# Tuning a nanobody against a BON domain protein

The target is a BON domain-containing protein from *Actinoplanes missouriensis*.

Target sequence: MRLTLASIAAAGEAITGNDAEEMISSIRAAFAAESEIEHVSVRIRTGFIAVGIFTVAAETARTNSCIRGVLERLGFANYSIRNVPLPEVVLEENSR

Starting nanobody, numbered sequentially rather than by an antibody scheme: QVQLQESGGGLVQAGGSLKLSCTASGLTDDILAMGWFRQIARKKREFVASIMWDNGRTNYLDSVKGRFIISRDDAKNTLYLQMNSLKPEDTAVYYCAALTLLLDYDDVDYDVYWGQGTQVTVSS

Structure prediction before any mutation:
């Protein structure tokens, strides 16, 4: 399991109420269409949207490309992506 | 921001069972996931099981699948690990961990919080 964090710059306005729920639902639905994505957590803040993206086990480059594709399809142009080093299973010999 | 307290470790014979608990306190609304890790003597710490906090999806180390069950009680902010059919190879210090979002003004980061660990010893 891997976590990737996305920070999406929101255009200056507070997103509240039904608009916030619609935004969260749209983000979740777009990521749910991708087979590599296990789960996403969305938190809306003033000035940005935080997305935690959980993936099964994939190359970092492929995961980032998938996430960028989703965010751009949603119309987000101003975002950053950070891969998070989770504590991992340390296999004594063979991995995977 | 998050404090974790483990309990439930001890000595048990092979084939036996134990249930570990981990209570989270503090700013628990930002928890994304929790999990159990173990450190076997002279080895690196290894992942055992995790649960996603928002949807309850679980993941397990292959060698514990079918024997260990991770669960949570949201009302008590408590994570559990039911360990069945224990083997001497399961002897380790077990650590609870919480993965949290760290939300700063215009940035997103993460933190990991660890408990102090609880010893599980499985005798032959």
């Amino acid at each position: 399991m891997r976590l990737t964090l996305a920070s999406i710059a929101a255009a200056g306005e507070a997103i509240t109420g039904n608009d916030a729920e619609e935004m969260i639902s749209s983000i979740r639905a777009a990521f749910a269409a991708e087979s590599e994505i296990e789960h996403v957590s969305v938190r809306i803040r003033t000035g940005f949207i935080a997305v935690g993206i959980f993936t099964v086990a994939a190359e970092t480059a492929r995961t980032n490309s998938c996430i960028r594709g989703v965010l751009e399809r949603l119309g987000f142009a101003n975002y950053s992506i950070r891969n998070v080093p989770l504590p991992e299973v340390v296999l004594e010999e063979n991995s995977r | 921001q998050v404090q974790l307290q483990e309990s439930g470790g001890g000595l048990v014979q092979a084939g036996g069972s134990l249930k570990l608990s981990c209570t989270a306190s503090g700013l628990t609304d930002d928890i994304l996931a929790m999990g159990w890790f173990r450190q076997i003597a002279r080895k690196k710490r290894e992942f055992v099981a995790s649960i996603m906090w928002d949807n309850g999806r679980t993941n397990y180390l292959d060698s514990v699948k079918g024997r260990f069950i991770i669960s949570r009680d949201d009302a008590k902010n408590t994570l559990y690990l039911q360990m069945n059919s224990l083997k001497p190879e399961d002897t380790a210090v077990y650590y609870c961990a919480a993965l949290t979002l760290l939300l700063d003004y215009d940035d997103v980061d993460y933190d990991v919080y660890w408990g102090q660990g609880t010893q599980v010893t499985v005798s032959s």

Every structure and binding outcome here is a computational prediction, and none comes from an experiment.

## Round 1: Y105G

The starting nanobody is the first template. Y105G removes the ring of Tyr105 in its CDR3 loop, which only grazes target Phe48. The modelled interface is essentially unchanged. Gly105 is just as marginal a neighbour of Phe48, suggesting that the ring contributes little. The template keeps Tyr105.

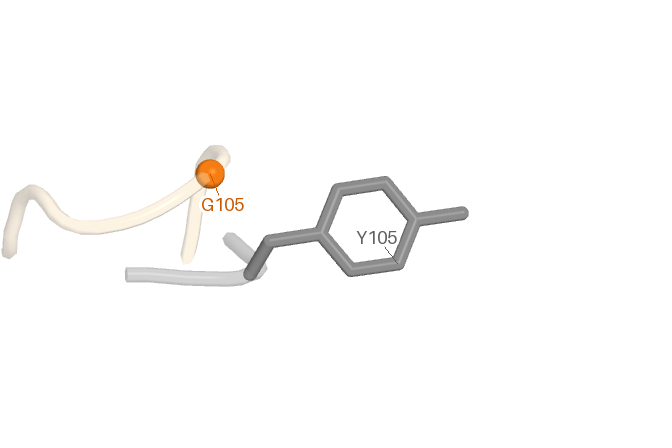
Y105G, with the old side chain gray and the new residue orange; target residues, blue in close-ups, are too distant to be drawn here. Only one of the repeated predictions is pictured each time, with dashes for its possible hydrogen bonds; a bond that most other predictions lack is treated as absent in the text.

## Round 2: V108E

Val108 in CDR3 rests against target Leu5, Ser7, Phe48 and Ala50. With glutamate in its place, the modelled interface deteriorates. No reliable pose emerges, so the new contacts are unknown, but burying a charge in this mostly hydrophobic patch is probably costly. Val108 stays.

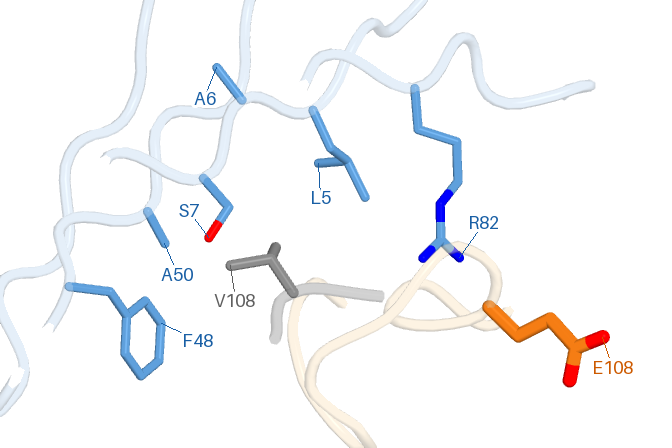
V108E laid onto the template's pose, beside target Leu5, Ser7, Phe48 and Ala50.

## Round 3: L103F/D106G

Two CDR3 residues change together: Leu103, which lies against target Arg43 and Arg45, and Asp106, which brushes target Ser7 and Phe48. The modelled interface improves, and this variant becomes the template.

Phe103 covers target Arg45, Phe48 and Ala50, while the Gly106 backbone hydrogen-bonds to Ser7. The ring offers a broader packing surface, and glycine may let the loop bend closer. This round alone cannot divide the credit.

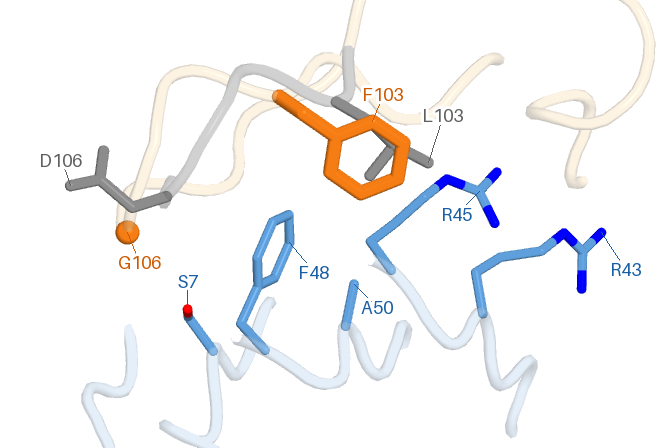
L103F/D106G with target Ser7, Arg43, Arg45, Phe48 and Ala50.

## Round 4: M34L/D54E

Met34 in CDR1 hardly reaches target Val89, while Asp54 in CDR2 hydrogen-bonds to target Ser41 and forms a salt bridge with Arg43. After both conservative substitutions, the modelled interface holds about level.

Leu34 has no stable partner. The longer Glu54 keeps the aspartate's partners and adds target Arg28 and His39, but binder Leu101, Val108 and Asp109 lose some packing. Gains and losses may cancel, and neither substitution is kept.

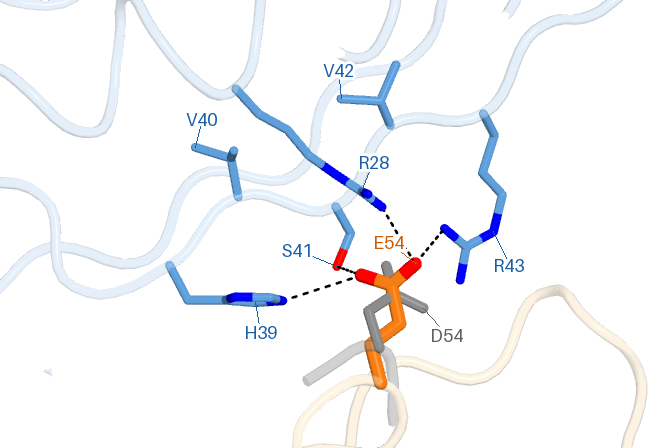
D54E with target Arg28, His39, Ser41 and Arg43.

## Round 5: L101S

Leu101 in CDR3 leans on target Arg43. Replacing it with small, polar serine makes the modelled interface deteriorate sharply. The binder can no longer be placed with confidence. Nonpolar bulk here probably helps seat the loop on the target's strands, and the template retains leucine.

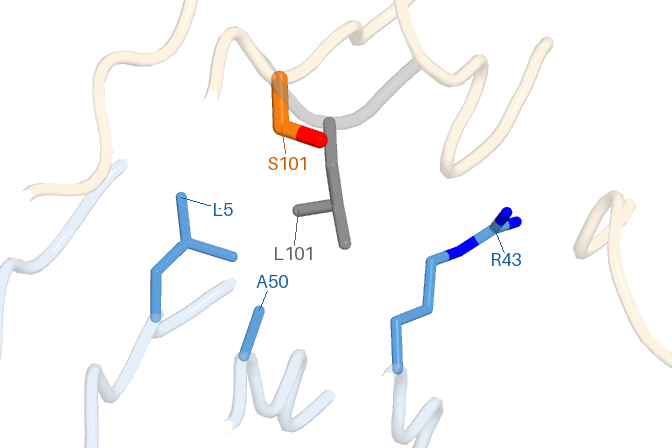
L101S with target Leu5, Arg43 and Ala50.

## Round 6: I31D

Aspartate replaces Ile31 in CDR1, whose backbone hydrogen-bonds to target Arg43. The modelled interface deteriorates. Asp31 only skims Arg43, losing that bond without forming a salt bridge, and binder Val108 slips off target Phe48. The new side chain may disturb the backbone's position, so a nearby opposite charge is no guarantee of pairing. Ile31 remains.

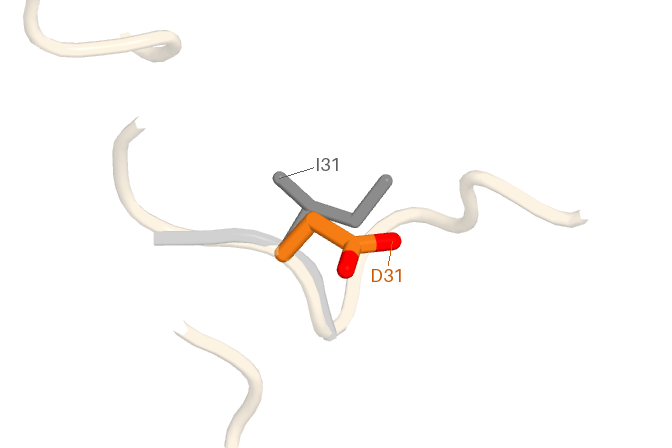
I31D, with no target residue near enough to be drawn.

## Round 7: L99A

Leu99 in CDR3 contacts target Phe54, Pro87 and Val89. When it is trimmed to alanine, the modelled interface improves, giving a new template.

Ala99 keeps only Pro87, and binder Leu32 and Val108 lose contact with target Phe54 and Phe48, respectively. In exchange, binder Ser50 meets target Val89, binder Tyr110 reaches target Leu3, and binder Arg57 pairs with target Glu92. Removing bulk may let the surrounding surfaces settle together.

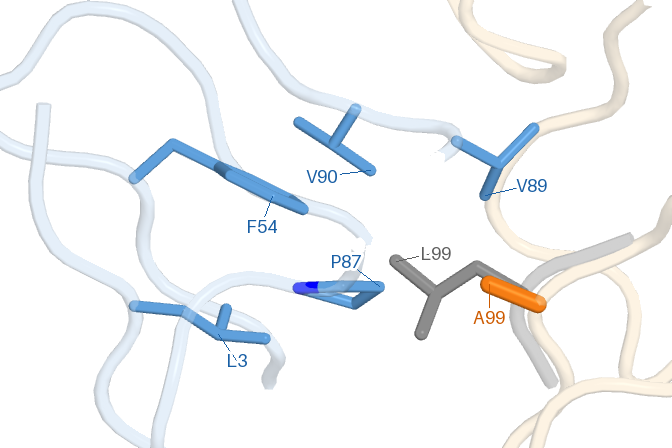
L99A with target Leu3, Phe54, Pro87, Val89 and Val90.

## Round 8: G106D

This substitution restores the original aspartate in place of CDR3 Gly106, whose backbone bonds to target Ser7. The modelled interface deteriorates. Asp106 loses the hydrogen bond and makes only glancing contact with Ser7 and Phe48.

The reversal isolates half of round 3: glycine helps in its own right, probably by allowing a backbone shape that aspartate disfavors. Gly106 is retained.

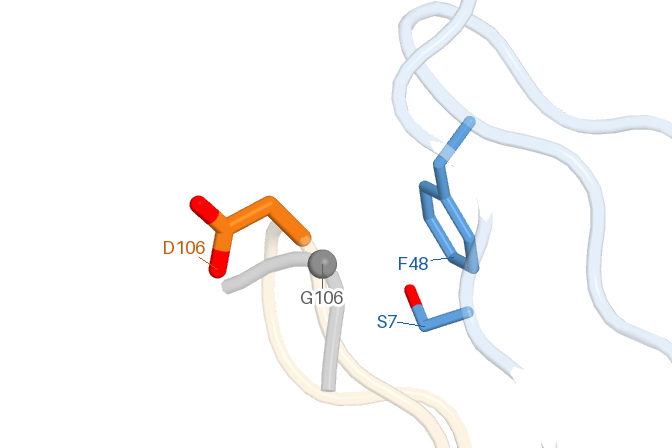
G106D with target Ser7 and Phe48.

## Round 9: M52P/D109S

Met52 in CDR2 sits against target Phe54 and Val90, and Asp109 in CDR3 lies along target Arg82 in a salt bridge. With proline and serine at these positions, the modelled interface deteriorates severely.

Pro52 touches target His39 instead, Ser109 cannot replace the charge pair, and binder Ser50 lets go of target Val89. Proline's backbone restriction, the missing charge or both could be responsible. The template is unchanged.

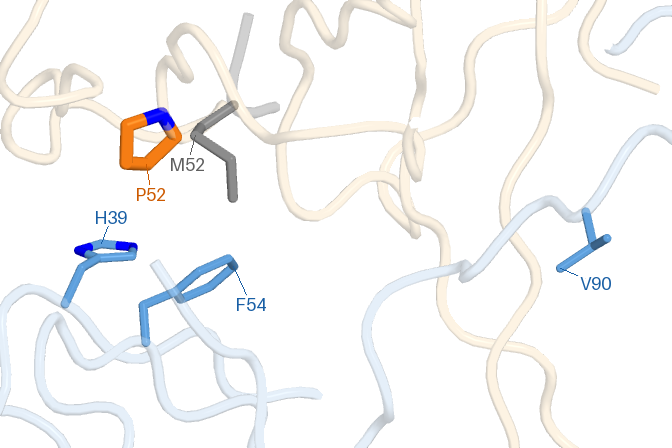
M52P with target His39, Phe54 and Val90.

## Round 10: L101W

CDR3 Leu101, still resting on target Arg43, now becomes tryptophan. The modelled interface improves, and Trp101 joins the template.

Its indole spreads over target Leu5, Ser41, Arg43, Ala50, Val51 and Gly52, and the residue hydrogen-bonds to Ser41. Serine, leucine and tryptophan together suggest a broad site that rewards filling, with the small Ala50 and Gly52 leaving room for a flat ring.

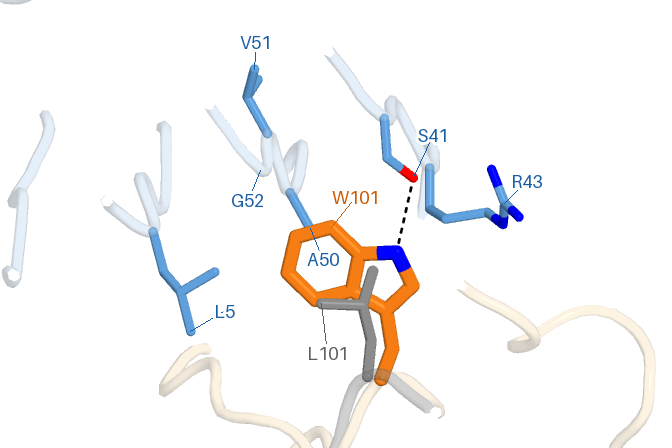
L101W with target Leu5, Ser41, Arg43, Ala50, Val51 and Gly52.

## Round 11: A33L

Ala33 in CDR1 is at the edge of contact with target Val89 and Val90. Enlarging it to leucine improves the modelled interface, and the substitution is carried forward.

Leu33 itself only grazes target Pro87 and Glu88, but the pose shifts. Binder framework residue Phe37 moves from target Glu88 and Val89 to Leu91 and Glu92, and the binder's own Arg45 meets target Ser95. The benefit therefore seems indirect, arising from a different fit along the target's C-terminal stretch.

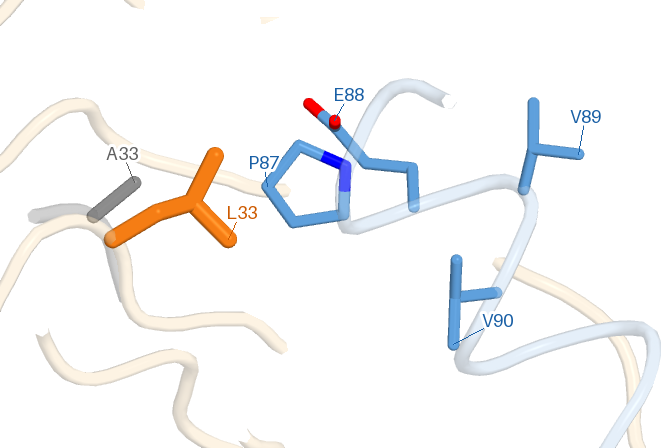
A33L with target Pro87, Glu88, Val89 and Val90.

## Round 12: L33R

Arginine now replaces binder Leu33, loosely placed beside target Pro87 and Glu88. The modelled interface deteriorates markedly.

Arg33 does form a salt bridge with Glu88, but binder Ser50 loses its hydrogen bond to that glutamate. Target Arg43 also trades its bond to the binder's Ile31 backbone for a salt bridge with binder Asp30. The new charge pairs apparently fail to repay what they displace, so Leu33 stays.

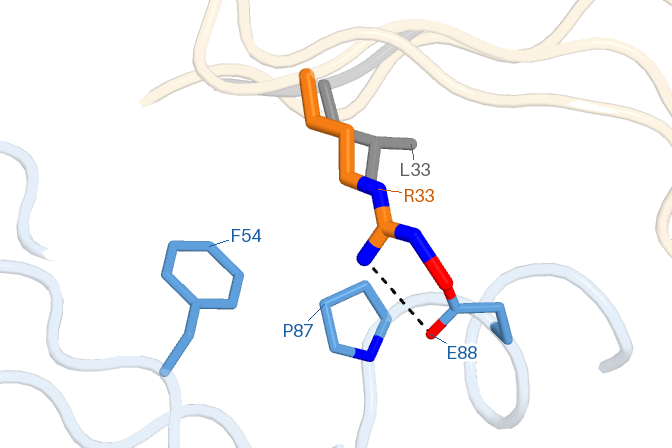
L33R with target Phe54, Pro87 and Glu88.

## Round 13: L32I

Leu32 in CDR1 presses against target Phe54. Its isomer isoleucine branches closer to the backbone, and with this substitution the modelled interface deteriorates.

Ile32 scarcely reaches Phe54, target Arg43 again switches from binder Ile31 to Asp30, and binder Met52 and Trp101 each lose some packing. Since size is conserved, shape is the likely cause. The template keeps Leu32.

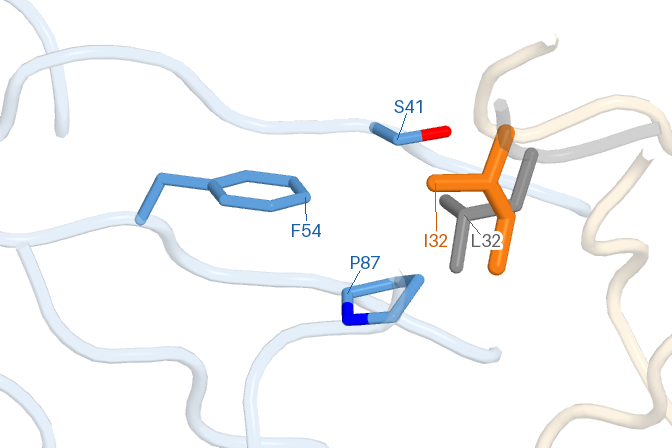
L32I with target Ser41, Phe54 and Pro87.

## Round 14: M52I/D109G

Binder Met52 now contacts target His39 and Phe54, while binder Asp109 still pairs with target Arg82. Changing them to isoleucine and glycine causes the modelled interface to deteriorate.

Ile52 keeps both partners and adds target Met1, whereas Gly109 gives up the salt bridge. The pose shifts, breaking CDR1's backbone bonds to target Arg43 and its salt bridge to target Arg45. Either substitution might be the cause, and neither is adopted.

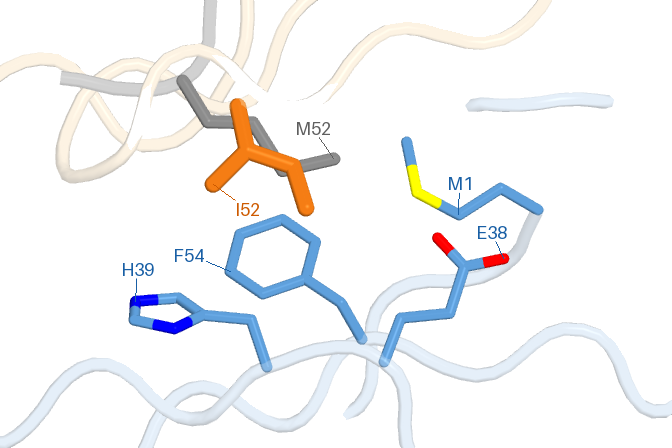
M52I with target Met1, Glu38, His39 and Phe54.

## Round 15: M52I

Here isoleucine alone replaces binder Met52 against target His39 and Phe54. Again the modelled interface deteriorates.

Ile52 touches target Met1, His39 and Phe54, the pose shifts, and binder Asp29, Asp30 and Ile31 lose the same polar links as in round 14. M52I is thus sufficient for that disruption, perhaps because a branched side chain adapts less readily than flexible methionine. Met52 stays.

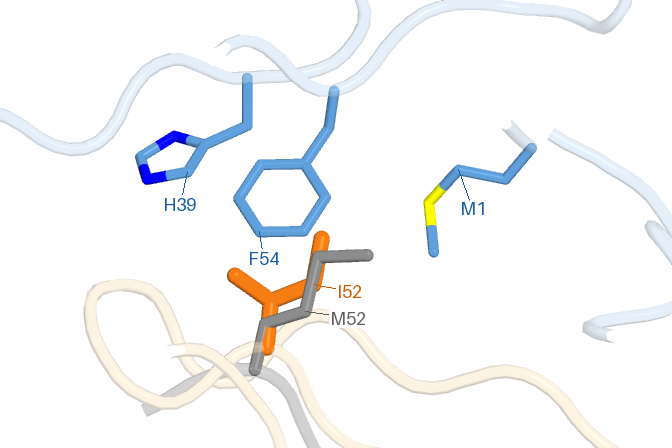
M52I with target Met1, His39 and Phe54.

## Round 16: F103W/D109N

In CDR3, Phe103 lies across target Arg43, Arg45, Phe48 and Ala50, and Asp109 pairs with target Arg82. With the ring enlarged and the charge neutralized, the modelled interface deteriorates steeply.

Trp103 finds no new partners, and Asn109 loses the salt bridge, although binder Asp107 takes up Arg82. Binder Gly106 also loses its bond to target Ser7. Crowding or the changed charge pairing may distort the loop, but their effects cannot be separated. Both substitutions are discarded.

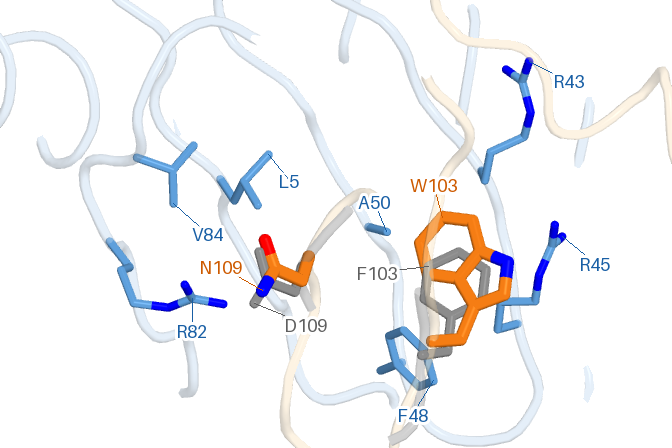
F103W/D109N with target Leu5, Arg43, Arg45, Phe48, Ala50, Arg82 and Val84.

## The resulting design

The best design is the template from round 11, carrying A33L/L99A/L101W/L103F/D106G. Its modelled interface improves greatly on the starting one and is predicted with confidence.

Final sequence: QVQLQESGGGLVQAGGSLKLSCTASGLTDDILLMGWFRQIARKKREFVASIMWDNGRTNYLDSVKGRFIISRDDAKNTLYLQMNSLKPEDTAVYYCAAATWLFDYGDVDYDVYWGQGTQVTVSS

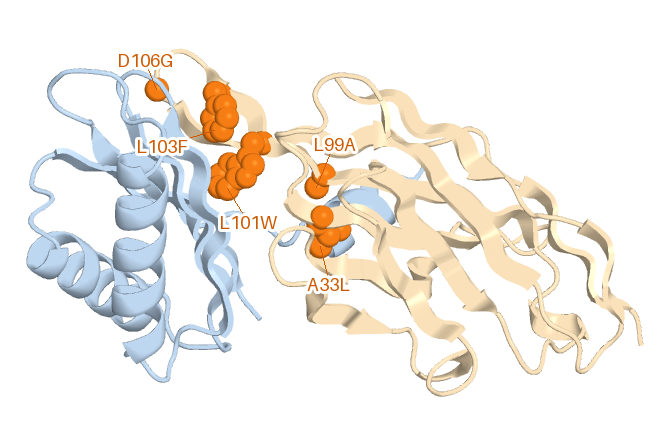
The whole final complex, with the target pale blue, the binder pale orange and side chains that differ from the start as orange spheres.

## What this target wants from a binder

The predictions favor a CDR3 that covers the target's strands with nonpolar surface: tryptophan at 101, and valine rather than an acid at 108. Phe103 fits beside them, though its benefit is never isolated. Small residues are favored at 99 and 106, where alanine seems to make room and glycine allows a backbone bond to target Ser7.

Around target Phe54, the models prefer binder Leu32 and Met52 to isoleucine. Leucine at binder position 33 is favored over alanine or arginine, apparently through its effect on the pose. In that pose, binder Phe37, Phe47, Tyr110, Val112 and Trp114 cradle the target's C-terminal stretch.

Polar contacts complete the predicted interface. Target Arg43 engages binder Asp54 and the backbones of Asp29 and Ile31, while target Arg45, Arg82 and Glu38 pair with binder Asp30, Asp109 and Arg57, respectively. Keeping Asp109 looks prudent, although it is only ever replaced alongside another residue.

The predictions argue against a small polar residue at binder position 101, added charges at 31, 33 or 108, and substitutions that gain a local contact at the cost of the backbone bonds to target Arg43 or Ser7.